The target is a rhodanese-like domain-containing protein from Sphingomonadales: MPRLLSLTLALALATLAAAQTAAAQPANPQIDYGAFVKLAQQLEPVRAAHRLPWVEFARRARADGALLLDARSERAFNLGHIRGAVNLPFSDFTEAALRDAIGADRGRPIYIYCNNNFTDNRAPVVTKRIDMALNIPTFVNLHGYGYANVWELADLVSTAQLGPDWVANAG

The starting binder is a nanobody: QVQLVESGGGLVQVGGSLRLSCVVSGSISSRATFGWYRQAPGKRREMVADIYSGGVTDYAGSVKGRFTISRDNAKKTSYLQMNNVKPEDTGVYYCRLNSARSYWGQGTQVTVSS

Here is the predicted structure of the unmutated complex.
Amino acid sequence: MPRLLSLTLALALATLAAAQTAAAQPANPQIDYGAFVKLAQQLEPVRAAHRLPWVEFARRARADGALLLDARSERAFNLGHIRGAVNLPFSDFTEAALRDAIGADRGRPIYIYCNNNFTDNRAPVVTKRIDMALNIPTFVNLHGYGYANVWELADLVSTAQLGPDWVANAG
Amino acid sequence: QVQLVESGGGLVQVGGSLRLSCVVSGSISSRATFGWYRQAPGKRREMVADIYSGGVTDYAGSVKGRFTISRDNAKKTSYLQMNNVKPEDTGVYYCRLNSARSYWGQGTQVTVSS
């Protein structure tokens, strides 16, 4: 009888110690890492269906009612961008900022590009790590804010190939 | 309801100067781009200049160095300063605002005479 009580008490103490070592910092209710991961995973096939070659991308981006969105820094945008792009840096994305830039129509077609669409690999289009390309978080964030009609430039091009469609300020 | 009203057009002598204005009424995005376009008789409307929300400008090659686009965000106004004008600059000048959609003014006539 006393050895069985000692074993059950030892198991209770081991489980309590394990719970104490598992104690973590309080959750931040304004950050949901797991929801981001789930959303990004769910969106992978959606993104695959929403990629356009340059000619079609440019044609659609110029249509009335479309938004060509450049989520790069203001400095990179000012040095060079695709003609007609609206700059809203990714770091500035909020509900209010997106509503100001995009407007009220959640169905508005949005066309995105980033540095990794360019072969140049120099300012203002320095290549980022392929798993850190800005189009990835931009696509996921736009969907998370309720803007689902998002289309990504598929092609890898040079600024020279864009010709008059590339606006350069460092002439 | 967004409306654009151009003003400042008229007759100008070759080599002279003229300043166009475009005033916007209604609510617009702080990220909107102002543009100026022109159309000569029998020709397609062509881009003259764009000014982006951060102040970056883009010009047609035919006007670069002679025309200057500017904007006053507090007044919701864009300006096109036309210097050293040429006969080829004759046409109807349209203000464009690229915001939630494209908005266009009704145009202002510029006529360059010798």

At the site, the binder's CDR1 loop meets target Asp100 and the strand from Val86 to Leu88. CDR2 lies against target Phe77, Asn78, His81, Gly84 and Val167, while CDR3 reaches target Asp64 and Arg108. Numbering is sequential along each chain, not by an antibody scheme.

All structures and binding effects here come from computer prediction, not laboratory measurement. Each design modifies the baseline, the best design so far.

## Position 57

What does changing threonine 57 to tryptophan do? Predicted affinity decreases sharply. In CDR2, Thr57 only grazes target Val167, and with tryptophan the binder cannot be placed reliably. So light a contact does not explain the loss.

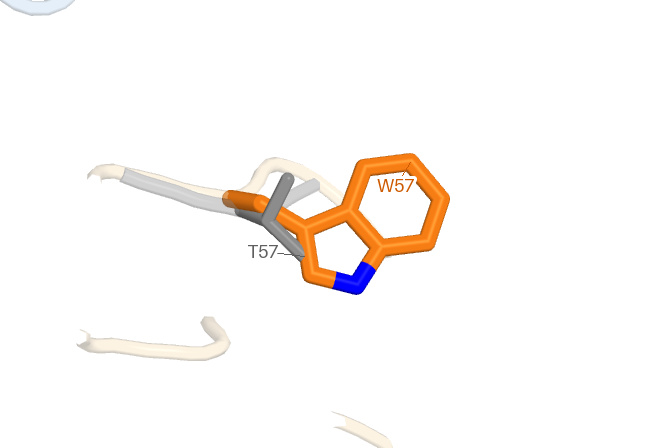
Threonine 57 to tryptophan, overlaid on the earlier pose, with no target residue close enough to draw (throughout, old side chains are gray, new ones orange and target residues blue). Dashes in these pictures mark polar contacts in a single prediction; the description keeps to bonds found in a majority of the models.

## Positions 31 and 56

What about arginine 31 to serine with valine 56 to alanine? This design underperforms badly in silico, with no dependable pose. Binder Arg31 packs against target Val86 and Leu88 and hydrogen-bonds to the Asn87 backbone, while binder Val56 touches target Asn78. Shortening probably sacrifices these contacts, though neither edit is tested alone.

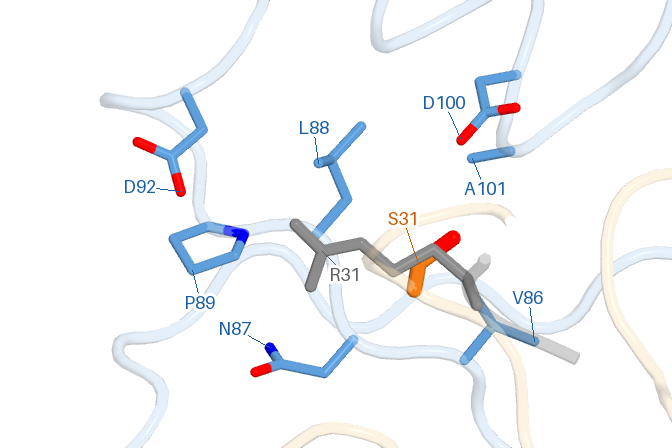
Arginine 31 to serine, near target Val86, Asn87 and Leu88.

## Position 55

How does glycine 55 to aspartate fare? It is predicted to be harmless, and the baseline stays. Neither residue holds a steady contact from this CDR2 position. Elsewhere, binder Ser30 loses its hydrogen bonds to target Asp100, while binder Val56 gains contact with target His81.

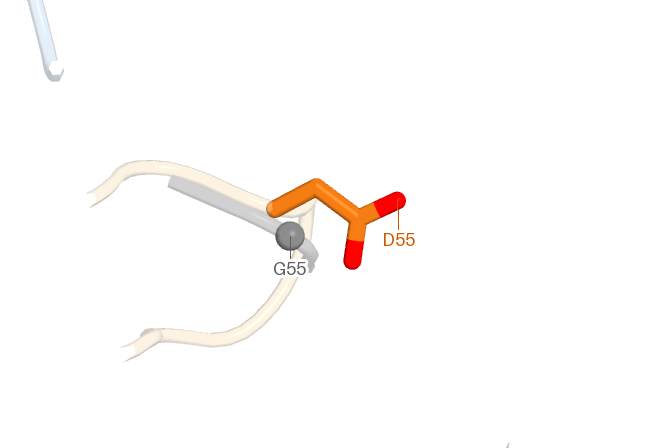
Glycine 55 to aspartate, with no target residue within drawing range.

## Positions 31 and 101

Now take arginine 31 to lysine and arginine 101 to lysine: what follows? Predicted affinity hardly moves, so neither is kept. Binder Lys31 retains the contact with target Val86 and the bond to the Asn87 backbone, trading Leu88 for Ala101. Another long, positive side chain apparently serves here. In CDR3, Lys101 gives up only glancing contacts with target Asp64 and Arg108.

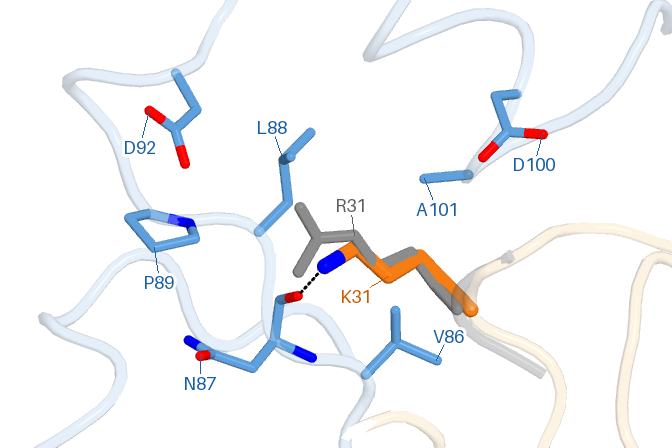
Arginine 31 to lysine, beside target Val86, Asn87, Leu88 and Ala101.

## Position 102

What comes of serine 102 to arginine? The design is predicted to bind more tightly and becomes the baseline. In CDR3, Ser102 hydrogen-bonds to target Asp64. Arginine packs against that residue, keeps a backbone bond to it, and reaches the backbones of target Ala61, Ala63 and Ala66. Its length and multiple hydrogen-bond donors seem to suit this stretch.

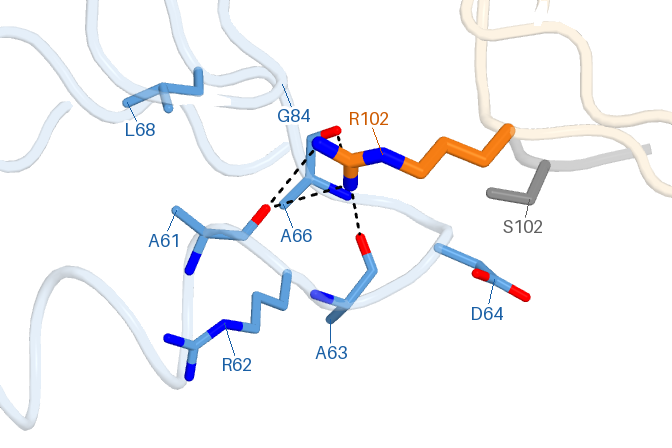
Serine 102 to arginine, among target Ala61, Ala63, Asp64 and Ala66.

## Position 33

And threonine 33 to tyrosine? It is predicted to be harmful. Thr33, in CDR1, merely brushes target Ala85, whereas tyrosine packs against target Gly84 and Val86 and bonds to the Gly84 backbone. Added contacts are no guarantee: the ring may be too bulky here.

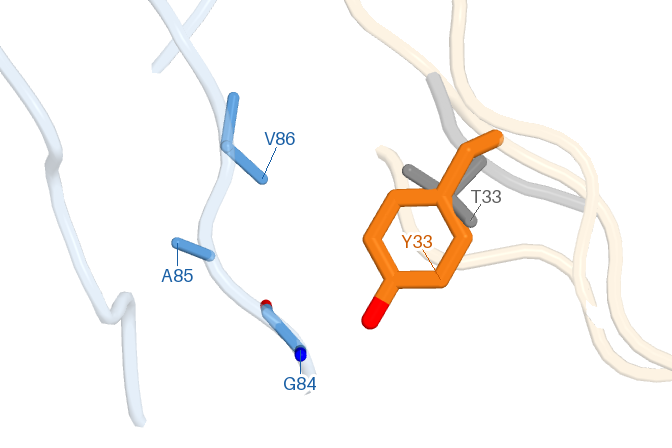
Threonine 33 to tyrosine, facing target Gly84, Ala85 and Val86.

## Position 29

Where does serine 29 to asparagine lead? Predicted affinity decreases. Binder Ser29 bonds to both the side chain and backbone of target Asp100. Asparagine drops the side-chain bond and adds one to the target Ala101 backbone, while binder Arg31 leaves target Leu88. The larger residue may unsettle CDR1.

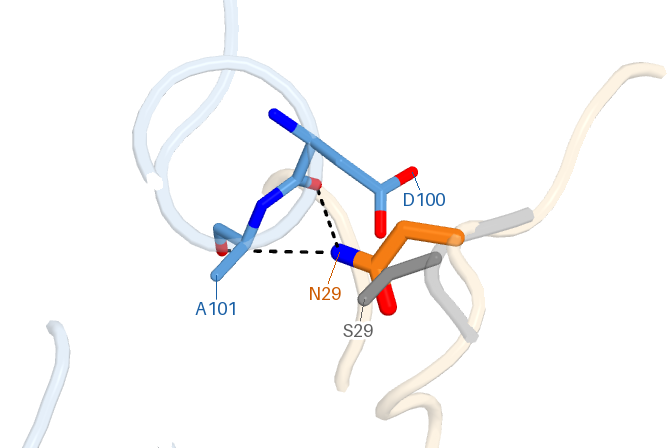
Serine 29 to asparagine, next to target Asp100 and Ala101.

## Position 98

What happens with asparagine 98 to phenylalanine? The design is predicted to bind far more weakly, and no convincing pose emerges. In the baseline, this CDR3 asparagine hydrogen-bonds to the backbone of target Gly84. A large, wholly nonpolar ring may fit poorly against that backbone.

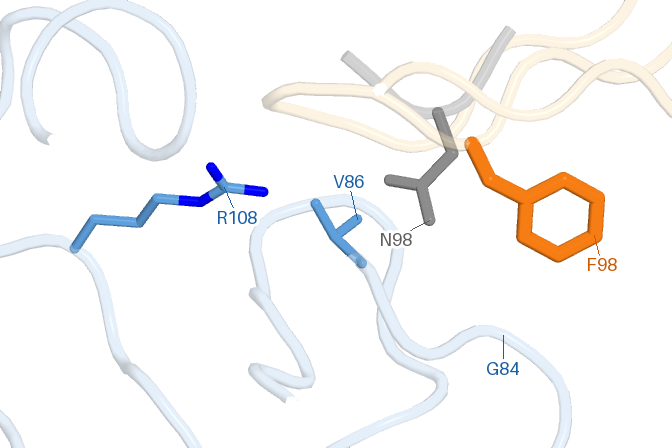
Asparagine 98 to phenylalanine, near target Gly84, Val86 and Arg108.

## Positions 98 and 99

How about asparagine 98 to histidine with serine 99 to glycine? The pair outperforms the baseline in silico by a wide margin, and both edits carry forward. Binder His98 loses the bond to target Gly84, only skimming it and Ala66, Val86 and Arg108. Binder Gly99 makes a backbone bond to target Arg108, which Ser99 only grazes in the baseline. Binder Arg102 exchanges several backbone bonds for a salt bridge with target Asp64. Glycine's flexibility may let CDR3 settle differently, but the credit cannot be divided.

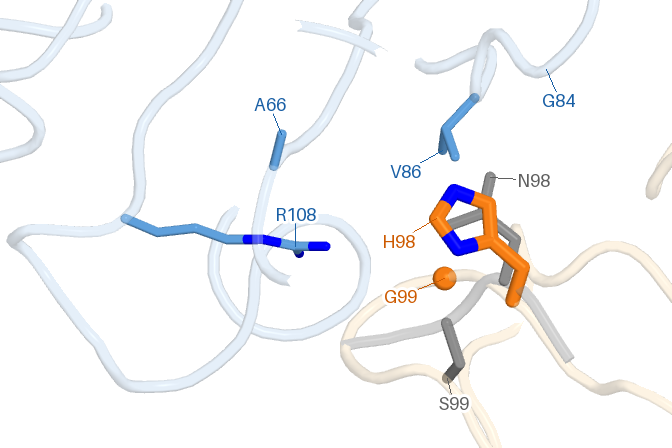
Asparagine 98 to histidine and serine 99 to glycine, with target Ala66, Gly84, Val86 and Arg108.

## Position 55 again

What does glycine 55 to aspartate do on this baseline? Here it is predicted to be harmful. The position still has no stable contact, and binder Ser29 and Ser30 lose hydrogen bonds to target Asp100. The same bonds disappear in the earlier, neutral case, so contacts do not explain the difference.

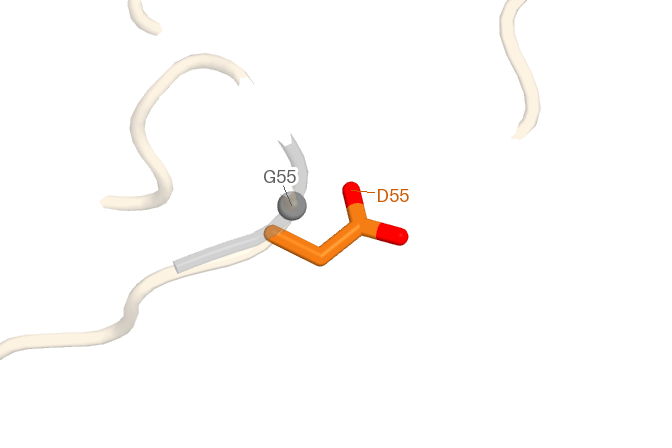
Glycine 55 to aspartate, with no target residue near enough to show.

## Position 101

What is the effect of arginine 101 to glycine? Predicted affinity is essentially unchanged, and the baseline stands. Neither residue engages the target steadily, so this CDR3 side chain seems dispensable, although binder Ser29 loses a bond to target Asp100.

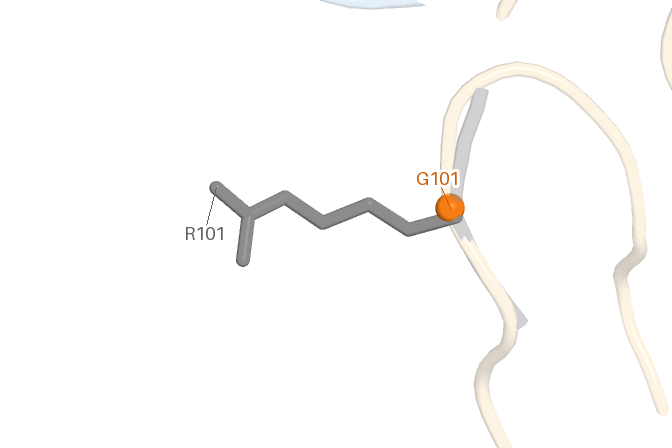
Arginine 101 to glycine, with no target residue close enough to draw.

## Position 33 again

Consider threonine 33 to isoleucine: how does it compare? It is predicted to be helpful and joins the baseline. Threonine has no lasting contact, while isoleucine packs against target Gly84 and Val86. Tyrosine reaches them too, so the advantage probably lies in isoleucine's compact, nonpolar shape.

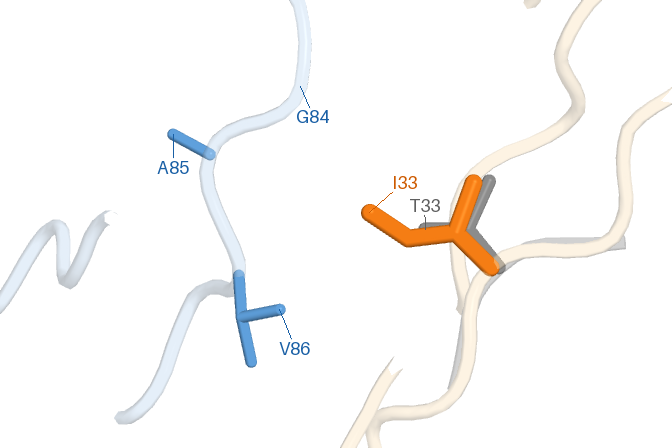
Threonine 33 to isoleucine, beside target Gly84, Ala85 and Val86.

## Position 52

What follows from tyrosine 52 to threonine? Predicted affinity decreases steeply, and the pose becomes uncertain. From CDR2, Tyr52 packs against target Phe77, His81 and Gly84, and hydrogen-bonds to His81 and the Gly84 backbone. Threonine keeps a hydroxyl but probably lacks the reach and surface to do both jobs.

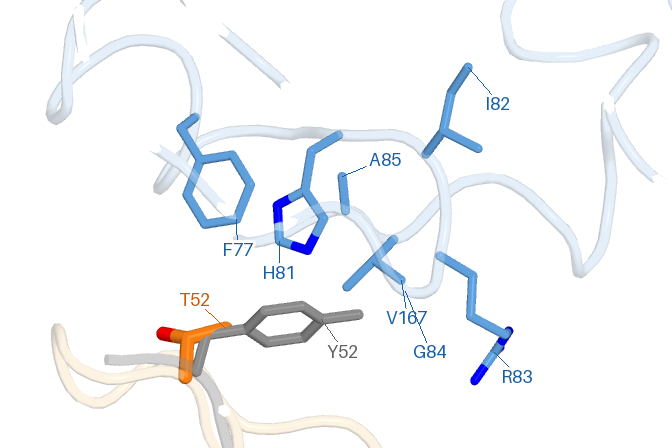
Tyrosine 52 to threonine, with target Phe77, His81 and Gly84.

## Positions 33 and 102

What about isoleucine 33 to alanine with arginine 102 to serine? The design is predicted to bind much more weakly. Binder Ala33 loses the packing against target Gly84 and Val86. Binder Ser102 still touches target Asp64 but cannot form the salt bridge. Either loss could contribute.

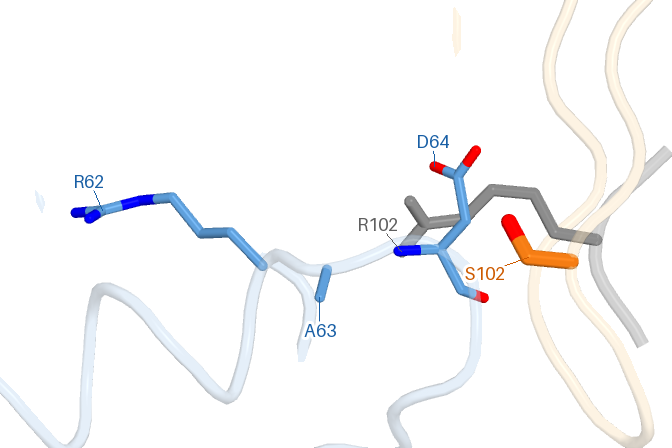
Arginine 102 to serine, near target Arg62, Ala63 and Asp64.

## Position 58

How does aspartate 58 to leucine turn out? It underperforms severely in silico. Asp58, in CDR2, forms a salt bridge with target Arg83 and packs against target Val167. Leucine only rests against Arg83, which suggests that the charge matters. Binder Ser29 and Ser30 also lose bonds to target Asp100.

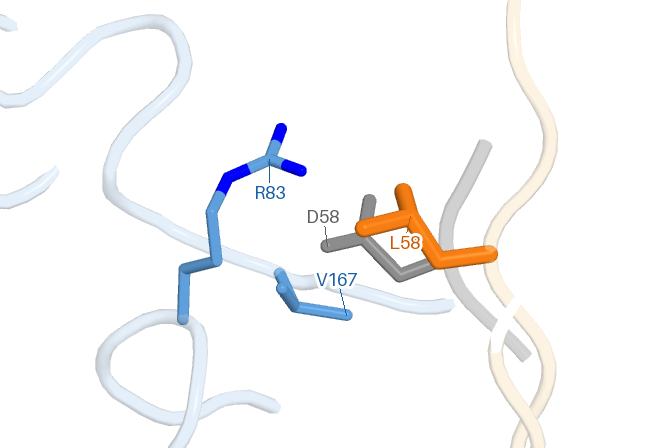
Aspartate 58 to leucine, by target Arg83 and Val167.

## Position 29 again

And serine 29 to threonine? This edit is predicted to be very harmful. Threonine bonds to the side chain of target Asp100 instead of its backbone. Binder Ser30 loses both its bonds to that residue, and binder Arg31 shifts from target Ala101 to Leu88. One extra methyl group appears enough to disturb CDR1.

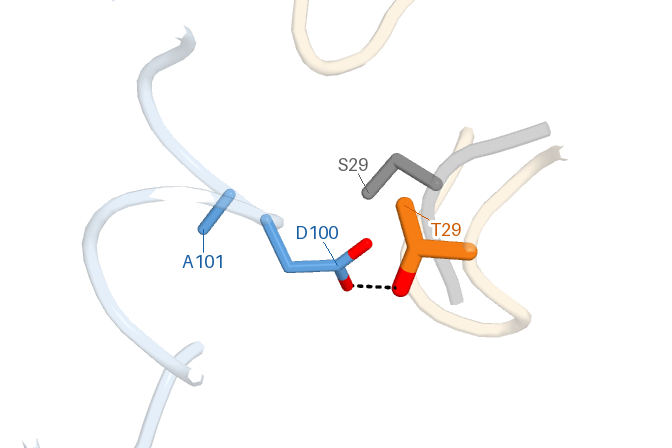
Serine 29 to threonine, beside target Asp100 and Ala101.

## Position 58 again

What does aspartate 58 to tyrosine bring? Predicted affinity decreases greatly. Tyrosine packs against target Arg83 and Val167 and bonds to the Pro164 backbone, but these contacts apparently cannot replace the salt bridge. Binder Tyr52 also loses its bond to target His81, and binder Arg31 its contact with target Ala101.

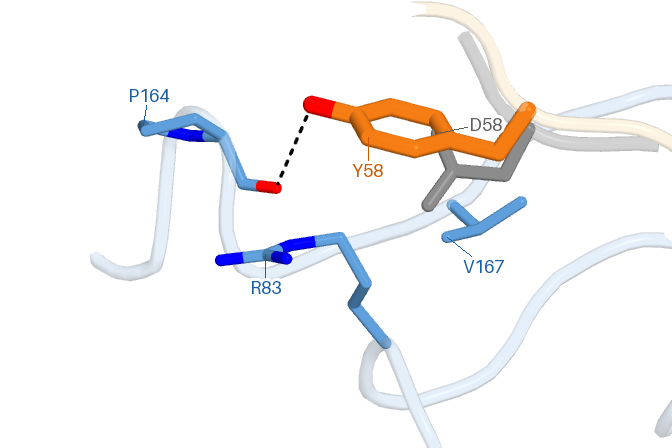
Aspartate 58 to tyrosine, with target Arg83, Pro164 and Val167.

## Positions 58 and 102

What if aspartate 58 to tyrosine comes with arginine 102 to proline? The design is predicted to bind far more weakly than the baseline. Binder Tyr58 touches target Arg83 and Val167, and binder Pro102 touches target Asp64, but both salt bridges are gone. The tyrosine edit alone already fares poorly, so proline's share is unclear.

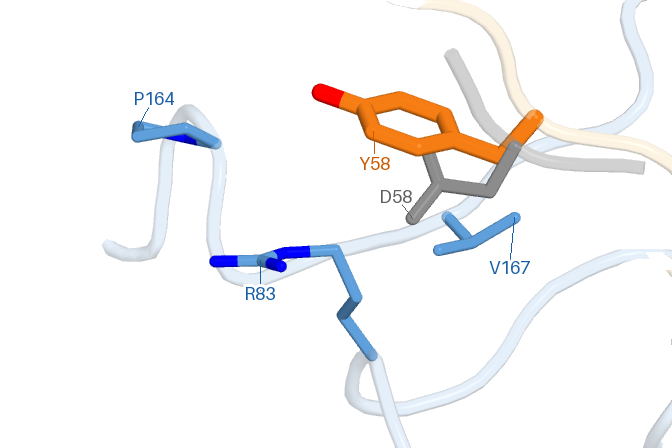
Aspartate 58 to tyrosine, near target Arg83, Pro164 and Val167.

## What this target wants

The best design combines threonine 33 to isoleucine, asparagine 98 to histidine, serine 99 to glycine and serine 102 to arginine. It far outperforms the start in silico, with a confidently modelled interface: QVQLVESGGGLVQVGGSLRLSCVVSGSISSRAIFGWYRQAPGKRREMVADIYSGGVTDYAGSVKGRFTISRDNAKKTSYLQMNNVKPEDTGVYYCRLHGARRYWGQGTQVTVSS

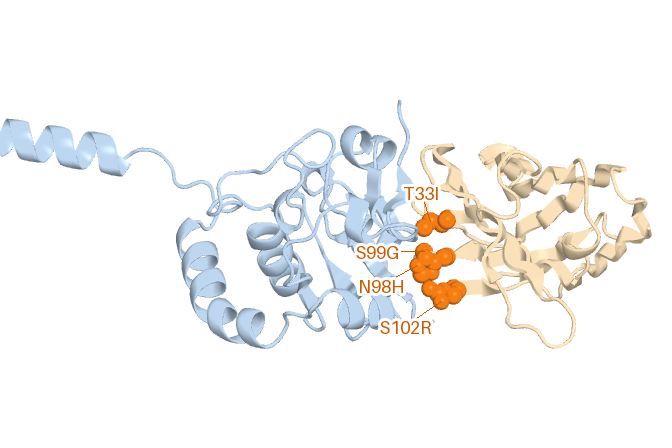
The final complex, with the target pale blue, the binder pale orange and the changed side chains as orange spheres.

The predictions favor complementary charges: binder Asp58 against target Arg83, and binder Arg102 against target Asp64. They also favor a long, positive side chain at binder position 31, where arginine bonds to the target Asn87 backbone and, in the final model, pairs with target Asp92.

For packing, they favor binder Tyr52 against target Phe77, His81 and Gly84, and a medium-sized hydrophobic residue, Ile33, against target Gly84 and Val86. Binder Ser29 and Ser30 provide small hydrogen-bonding groups for target Asp100. In CDR3, His98 and Gly99 are favored as a pair, with the backbones of Gly99 and Ala100 bonding to target Arg108. Binder position 101 seems tolerant.

The predictions argue against enlarging binder Ser29, shrinking Tyr52, removing the charge of Asp58, or shortening Arg31 and Val56 together. They also disfavor tyrosine at 33, tryptophan at 57, phenylalanine at 98 and, on the later baseline, aspartate at 55.